The target was a TRASH domain-containing protein from Thermoprotei.

Target sequence: MSPANRYTCLVCGRKFPEGQGVTLEVGSRKYAFHSKTCALKFLKKALENIEINALINTFDKTAKEFEEVLKSKSELKSKKIG

Starting binder sequence: SVTSDIEGAKSLSDFITIIITSLFKAGGLPGIKVKAEVNSDDDDVDDLRKDVAKVAKKAIAKVAAAANS

Predicted structure:
């Protein structure tokens, strides 16, 4: 029932016990690193890999919701530019 | 002020938390849960921390610019 937990560093693969190293929780996701160096290498790579589209996908979903509302109100009736 | 917050961070935990919180805030998720626990004392990361700060400022600015255009 009570497991002996060992984490595996996401960056270098070294195993380490709970209560050591670096743990990072973002939203519902957890990441484990055996050292400060590995944690910072991970963060640097994530920041370099950041894809605007991943963050913007929420904005696009929202925009589509508003477009659907506008479409139902004034579809095809606004041909000329005011 | 994001720059001053990052450079004013007292601990590595605060440094990481500020960067990720600021990044997600710029991306429209100001309430994202971020927790960093640092239990490692045996490595010196001063130089790498400076590199990460530079990259973080660029990433946050990029996300903020995309959200505002």
């Amino acid at each position: 029932m009570s497991p002996a937990n060992r984490y595996t560093c996401l960056v270098c693969g070294r195993k380490f016990p709970e209560g050591q190293g670096v743990t990072l929780e973002v939203g519902s996701r957890k990441y484990a690193f055996h050292s400060k160096t590995c944690a910072l290498k991970f963060l640097k790579k994530a920041l370099e890999n950041i894809e605007i589209n991943a963050l913007i996908n929420t904005f696009d979903k929202t925009a589509k919701e508003f477009e659907e509302v506008l479409k139902s109100k004034s579809e095809l009736k606004s041909k000329k530019i005011g | 002020s994001v720059t001053s917050d990052i450079e004013g961070a007292k601990s590595l935990s605060d440094f990481i938390t500020i960067i990720i919180t600021s990044l997600f805030k710029a991306g429209g998720l100001p309430g994202i849960k971020v927790k960093a626990e640092v239990n490692s004392d045996d490595d010196d990361v001063d130089d790498l921390r400076k590199d990460v700060a530079k990259v973080a400022k660029k990433a946050i600015a990029k996300v903020a610019a995309a959200a505002n255009s």

All structures and binding outcomes were computed predictions, not measurements.

## Variant 1: L23I, L48E, V55T

In the starting binder, helical residue L23 touched target I50, L48 touched target T37 and L40, and V55 touched target K44 and L47. Following L23I, L48E and V55T, the binder was predicted to bind far less tightly, so the starting design remained the parent. I23 added target L47 and T55 kept both partners, but the new glutamate retained only target L40. Placing a charge against that leucine was a plausible cost, although no substitution was tested alone.

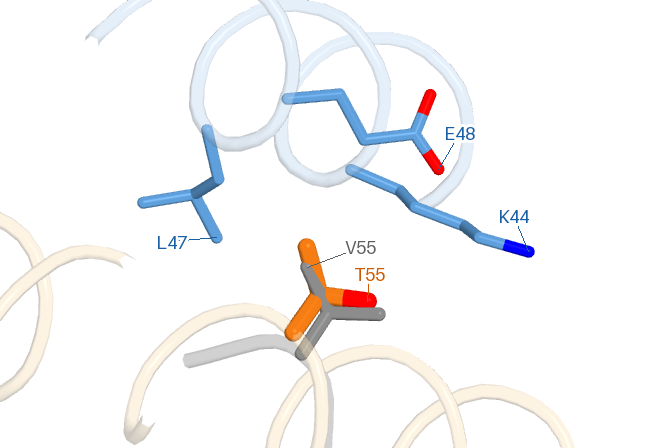
V55T is shown near target K44, L47 and E48, with the old side chain gray, the new one orange and target residues blue. Throughout, dashed lines are the polar contacts of just the one model drawn; only those that persist from model to model count as bonds in the text.

## Variant 2: I20F, A36F, N39S

Binder I20 lay against target L24, V26 and L43, A36 grazed target T23 and L24, and N39 touched target G19 and Q20 while hydrogen bonding to G21. With I20F, A36F and N39S, the binder was predicted to underperform the parent by a wide margin. No reliable binding arrangement emerged. The two added rings may have crowded the target strand around L24.

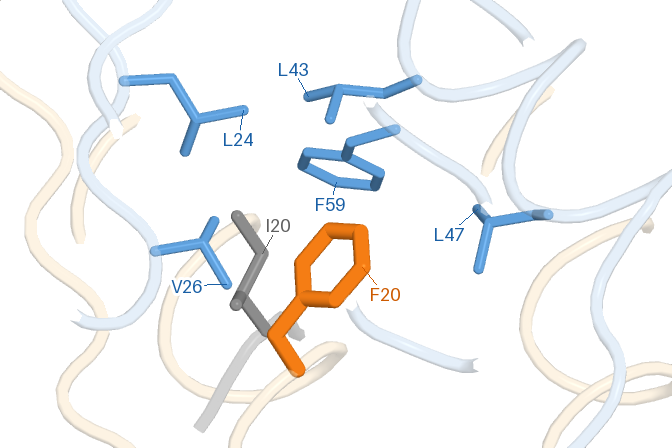
I20F is shown among target L24, V26, L43, L47 and F59.

## Variant 3: K35I, D43E, V55T

Binder K35 paired backbones with target E25, loop residue D43 hydrogen bonded to target K36 and T37 at the start of a helix, and V55 touched target K44 and L47. Under K35I, D43E and V55T, predicted affinity rose, and this variant became the parent.

I35 kept the strand pairing, E43 kept the hydrogen bonds and added packing against target T37, and T55 kept its partners. Binder D51 gained a salt bridge to target K44. Isoleucine's preference for strands may have steadied the pairing, but the three contributions were not separated.

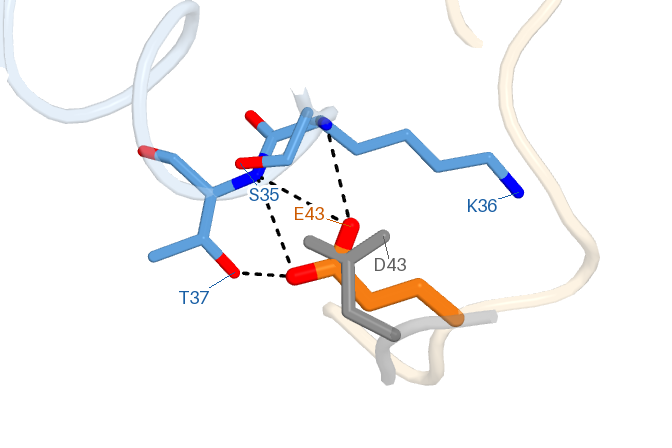
D43E is shown beside target S35, K36 and T37.

## Variant 4: I20Y, L23F, I35H

Binder I20 sat among target L24, V26, L43 and F59, L23 touched target I50, and I35 paired with target E25. Following I20Y, L23F and I35H, much weaker binding was predicted. The binder shifted: Y20 kept only target V26, F23 added target L47, and the H35 backbone paired with target T23 instead. Binder K33 also lost its salt bridge to target E25. The larger rings may have fitted the hydrophobic patch poorly and displaced the strand.

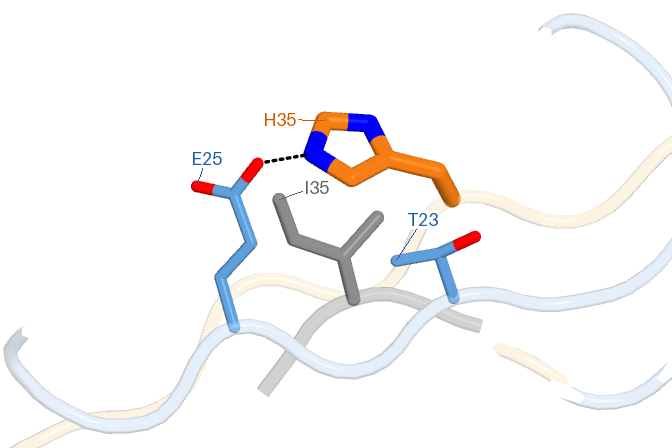
I35H is shown with target T23 and E25, with the old binder overlaid on the new pose.

## Variant 5: G27A, L29Q, K62L

Binder G27, in helix 2, grazed target L55, loop residue L29 had no persistent contact, and K62, in helix 3, touched target I52. With G27A, L29Q and K62L, the binder was predicted to outperform the parent and replaced it.

L62 rested against target E51 and A54, while A27 and Q29 made no lasting contact. Binder L23 gained target L47 and A59 gained target I50, although some packing was lost elsewhere. Leucine may have seated helix 3 better, and alanine may have stabilized helix 2 relative to flexible glycine. Neither effect was isolated.

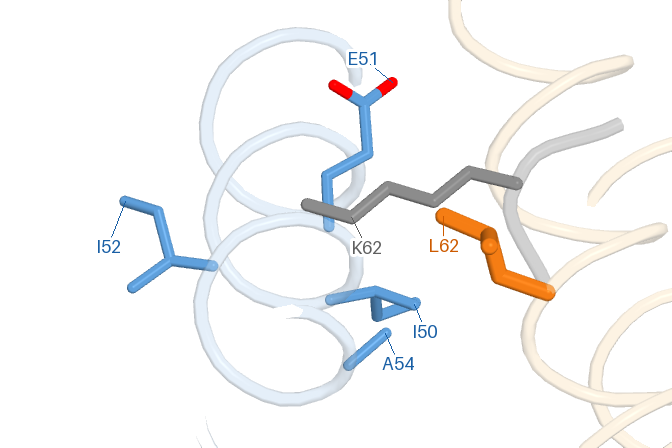
K62L is shown near target I50, E51, I52 and A54.

## Variant 6: E37K, E43D, L62K

In the new parent, E37 paired backbones with target T23, E43 hydrogen bonded to target K36 and T37, and L62 touched target E51 and A54. Under E37K, E43D and L62K, predicted affinity fell, and the parent was retained. K37 and D43 preserved the hydrogen bonds, but D43 no longer packed against target T37, and K62 lost target A54. The contacts recently gained by binder L23 and A59 also disappeared, suggesting that looser hydrophobic packing contributed.

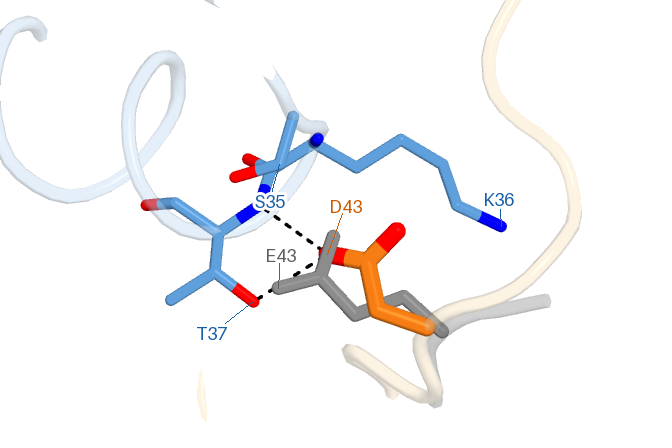
E43D is shown beside target S35, K36 and T37.

## Variant 7: E43K, T55D, L62F

Binder E43 capped the target helix at K36 and T37, T55 touched target L47, and L62 touched target E51 and A54. Following E43K, T55D and L62F, the binder was expected to bind far less tightly. K43 lost the hydrogen bonds and only brushed target K36, although binder D42 formed bonds there instead. D55 gained a salt bridge to target K44 but approached target E48, while F62 kept leucine's partners. Lysine probably suited the partially positive helix start poorly, and repulsion at D55 may have added to the loss.

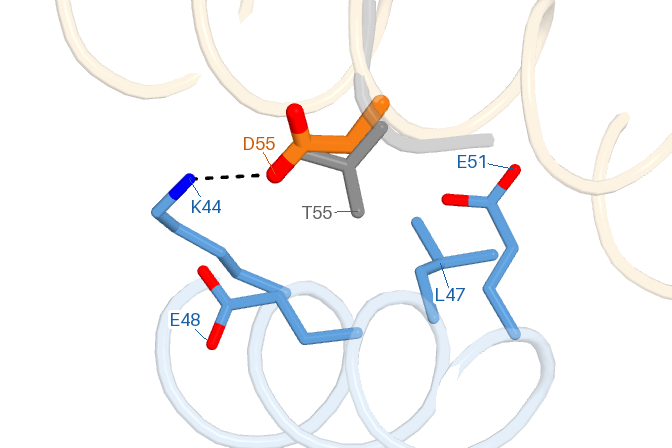
T55D is shown near target K44, L47, E48 and E51.

## Variant 8: I35H, V45W, V63F

Binder I35 paired with and lay against target E25, loop residue V45 touched target K36 and L40, and V63 grazed target I50. With I35H, V45W and V63F, the binder fell far short of the parent in the prediction. H35 kept only the backbone bond, W45 lost target K36, and F63 settled against target I50. Compact, branched side chains may have fitted positions 35 and 45 better, but these modest contact changes did not fully explain the drop.

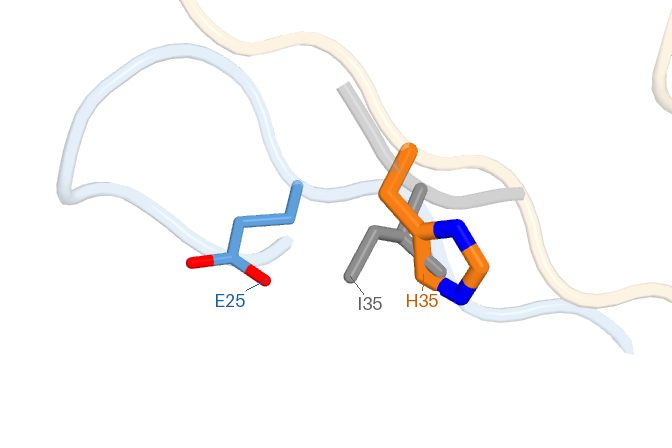
I35H is shown beside target E25.

## Variant 9: E43R, A56V, A59R

Binder E43 hydrogen bonded to target K36 and T37. In helix 3, A56 and A59 both faced target L47, and A59 also reached target I50. Under E43R, A56V and A59R, predicted affinity dropped sharply. The complex could not be modelled with confidence. Arginine presumably could not replace glutamate as a hydrogen bond acceptor, and the alanine sites may have lacked room for larger residues.

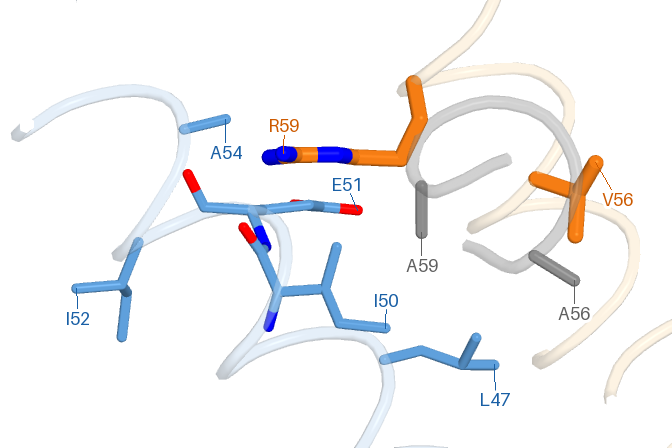
A59R and A56V are shown near target L47, I50 and E51, with the variant overlaid on the parent's pose.

## Variant 10: S22T, E43D, T55V

Binder S22 had no persistent contact, E43 capped the target helix, and T55 touched target L47. Following S22T, E43D and T55V, the binder was predicted to bind about as tightly as the parent, which was kept. T22 stayed out of contact, D43 preserved the cap, and V55 touched target K44, L47 and E48.

Either acid therefore appeared adequate at position 43, as did valine or threonine at 55. This pointed indirectly to K35I in variant 3 and away from E43D in variant 6, although offsetting effects remained possible.

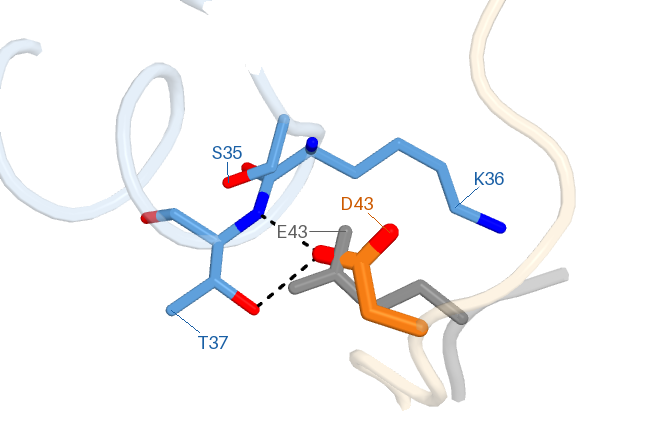
E43D is shown with target S35, K36 and T37.

## Variant 11: I16V, E43F, V52A

Binder I16 touched target L43, V52 touched target L40 and L43, and E43 bonded to target K36 and T37. With I16V, E43F and V52A, the binder greatly underperformed the parent in the calculation, and its placement was uncertain. Shortening two side chains probably loosened packing around target L43, while the phenylalanine ring offered no substitute for the acid's hydrogen bonds.

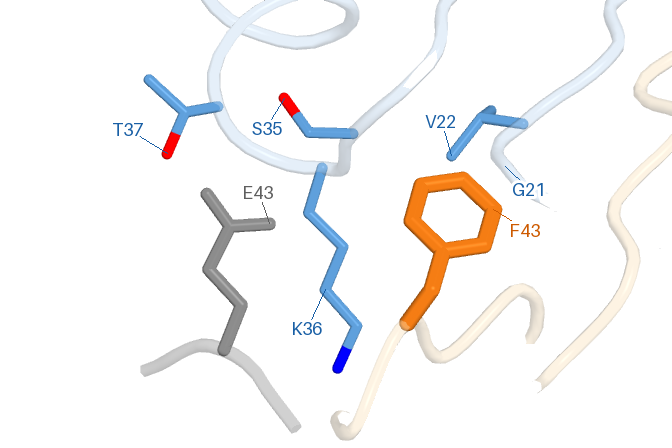
E43F is shown near target S35, K36 and T37, with the variant overlaid on the parent's pose.

## Variant 12: K33D, E43P, K58E

Binder K33 formed a salt bridge to target E25 and a backbone bond to target G27, E43 capped the target helix, and K58 grazed target E51. Under K33D, E43P and K58E, computed affinity fell steeply. D33 kept only the backbone bond, P43 lost the cap, and E58 put a negative charge near target E51. Both charge reversals probably compounded the loss of the cap.

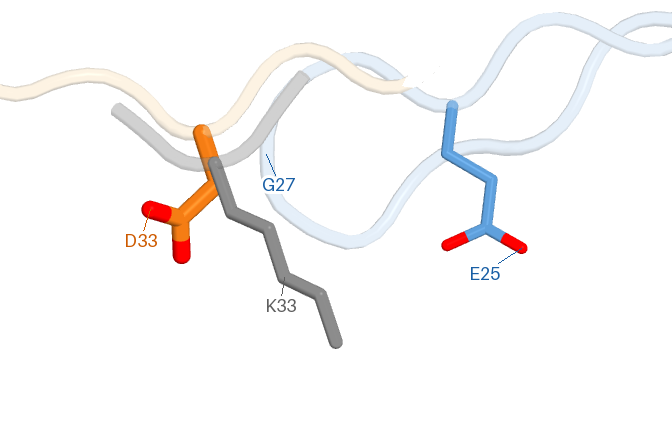
K33D is shown beside target E25 and G27.

## Variant 13: N39F, E43Y, L62I

Binder N39 met the target loop from G19 to G21, E43 bonded to target K36 and T37, and L62 touched target E51 and A54. Following N39F, E43Y and L62I, far weaker binding was predicted, with no dependable contacts to inspect. Replacing two polar loop residues with aromatics may have obstructed the approach to the target helix. The effect of L62I could not be separated.

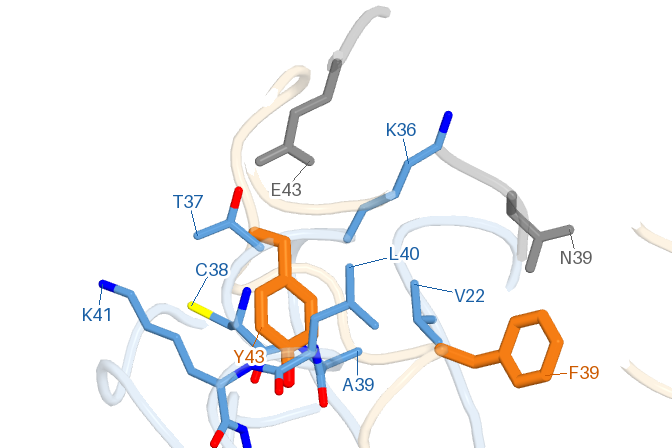
E43Y and N39F are shown near target V22, K36, T37 and L40, with the variant overlaid on the parent's pose.

## Variant 14: V38Y, A59W, V63W

Binder strand residue V38 touched target V22 and K36, A59 touched target L47 and I50, and V63 grazed target I50. With V38Y, A59W and V63W, the binder was predicted to perform far below the parent. No well-defined complex resulted. Every substitution added considerable bulk, making steric crowding a likely cause.

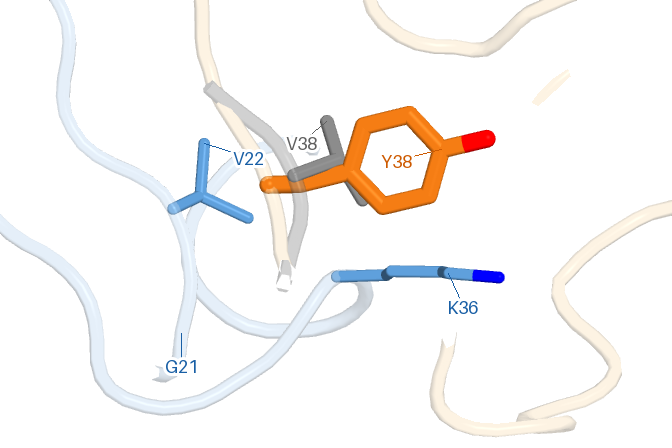
V38Y is shown near target G21, V22 and K36.

## Variant 15: F15Y, I16G, R49I

In binder helix 2, F15 touched target L40 and I16 touched target L43, while R49 in helix 3 only brushed target L40. Under F15Y, I16G and R49I, predicted affinity declined greatly, and the binder could not be placed reliably. Glycine removed a hydrophobic side chain and may have weakened helix 2, while the tyrosine hydroxyl may have suited its nonpolar surroundings poorly.

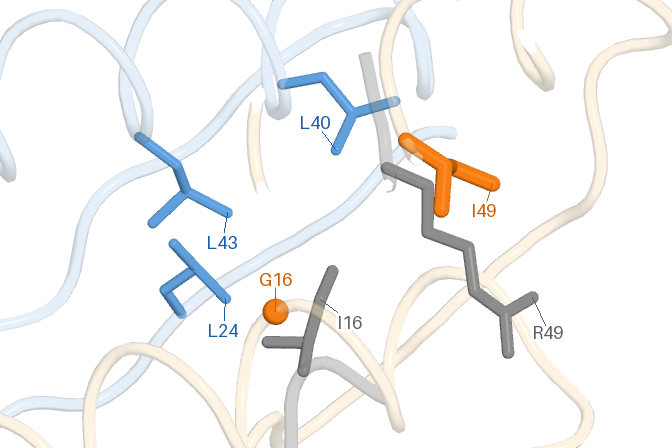
I16G and R49I are shown with target L24, L40 and L43.

## Variant 16: N39K, V45A, D51K

Binder N39 contacted target G19 to G21, V45 touched target K36 and L40, and D51 formed a salt bridge to target K44. Following N39K, V45A and D51K, the binder was expected to bind much less tightly, and the parent was retained. The bound geometry was uncertain. K51 may have repelled target K44, and alanine probably covered target L40 less well.

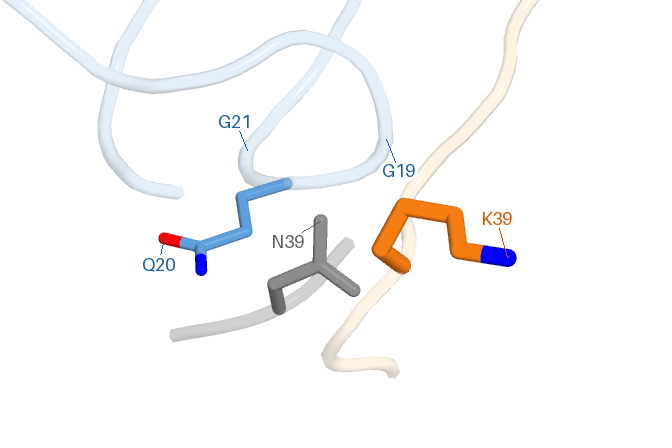
N39K is shown beside target G19, Q20 and G21.

## Final design and target preferences

Variant 5 was the best design overall and was predicted to bind far better than the starting binder, with a confidently modelled interface. It carried K35I, D43E and V55T from variant 3, together with G27A, L29Q and K62L.

Final binder sequence: SVTSDIEGAKSLSDFITIIITSLFKAAGQPGIKVIAEVNSDDEDVDDLRKDVAKTAKKAIALVAAAANS

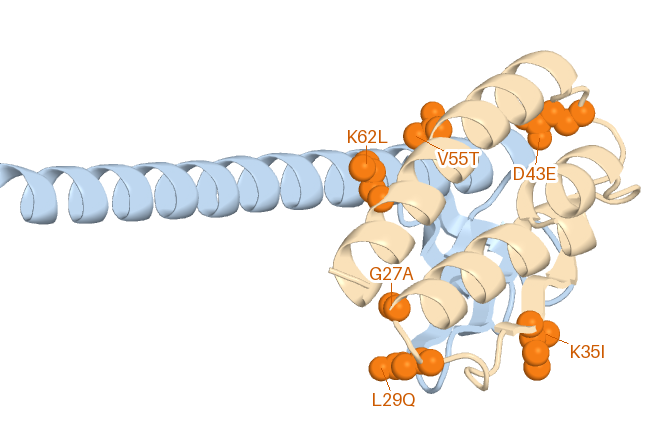
The final complex is shown with the target pale blue, the binder pale orange and side chains that differ from the start as orange spheres.

The predictions favored a closely fitted hydrophobic face over target L24, V26, L40, L43, L47 and I50. Binder L12, F15, I16, I19, I20, L23, F24, V45, L48 and V52 supplied it, along with small alanines at 56 and 59. Leucine at 62 extended the packing to target E51 and A54, and position 55 accepted threonine or valine.

They also favored backbone pairing of binder positions 33, 35, 37 and 39 with target G27, E25, T23 and G21, with compact, branched residues at binder 35 and 38. The preferred charges on the binder were glutamate or aspartate at 43 to cap the target helix, lysine at 33 opposite target E25, and aspartate at 51 opposite target K44.

Because substitutions were always combined, individual liabilities remained inferences. On that basis, the predictions favored avoiding nonacidic residues at binder 43, added bulk at 20, 38, 45 and 59, shorter side chains at 16 and 52, charges on the hydrophobic face, and like charges near target E25, K44, E48 and E51.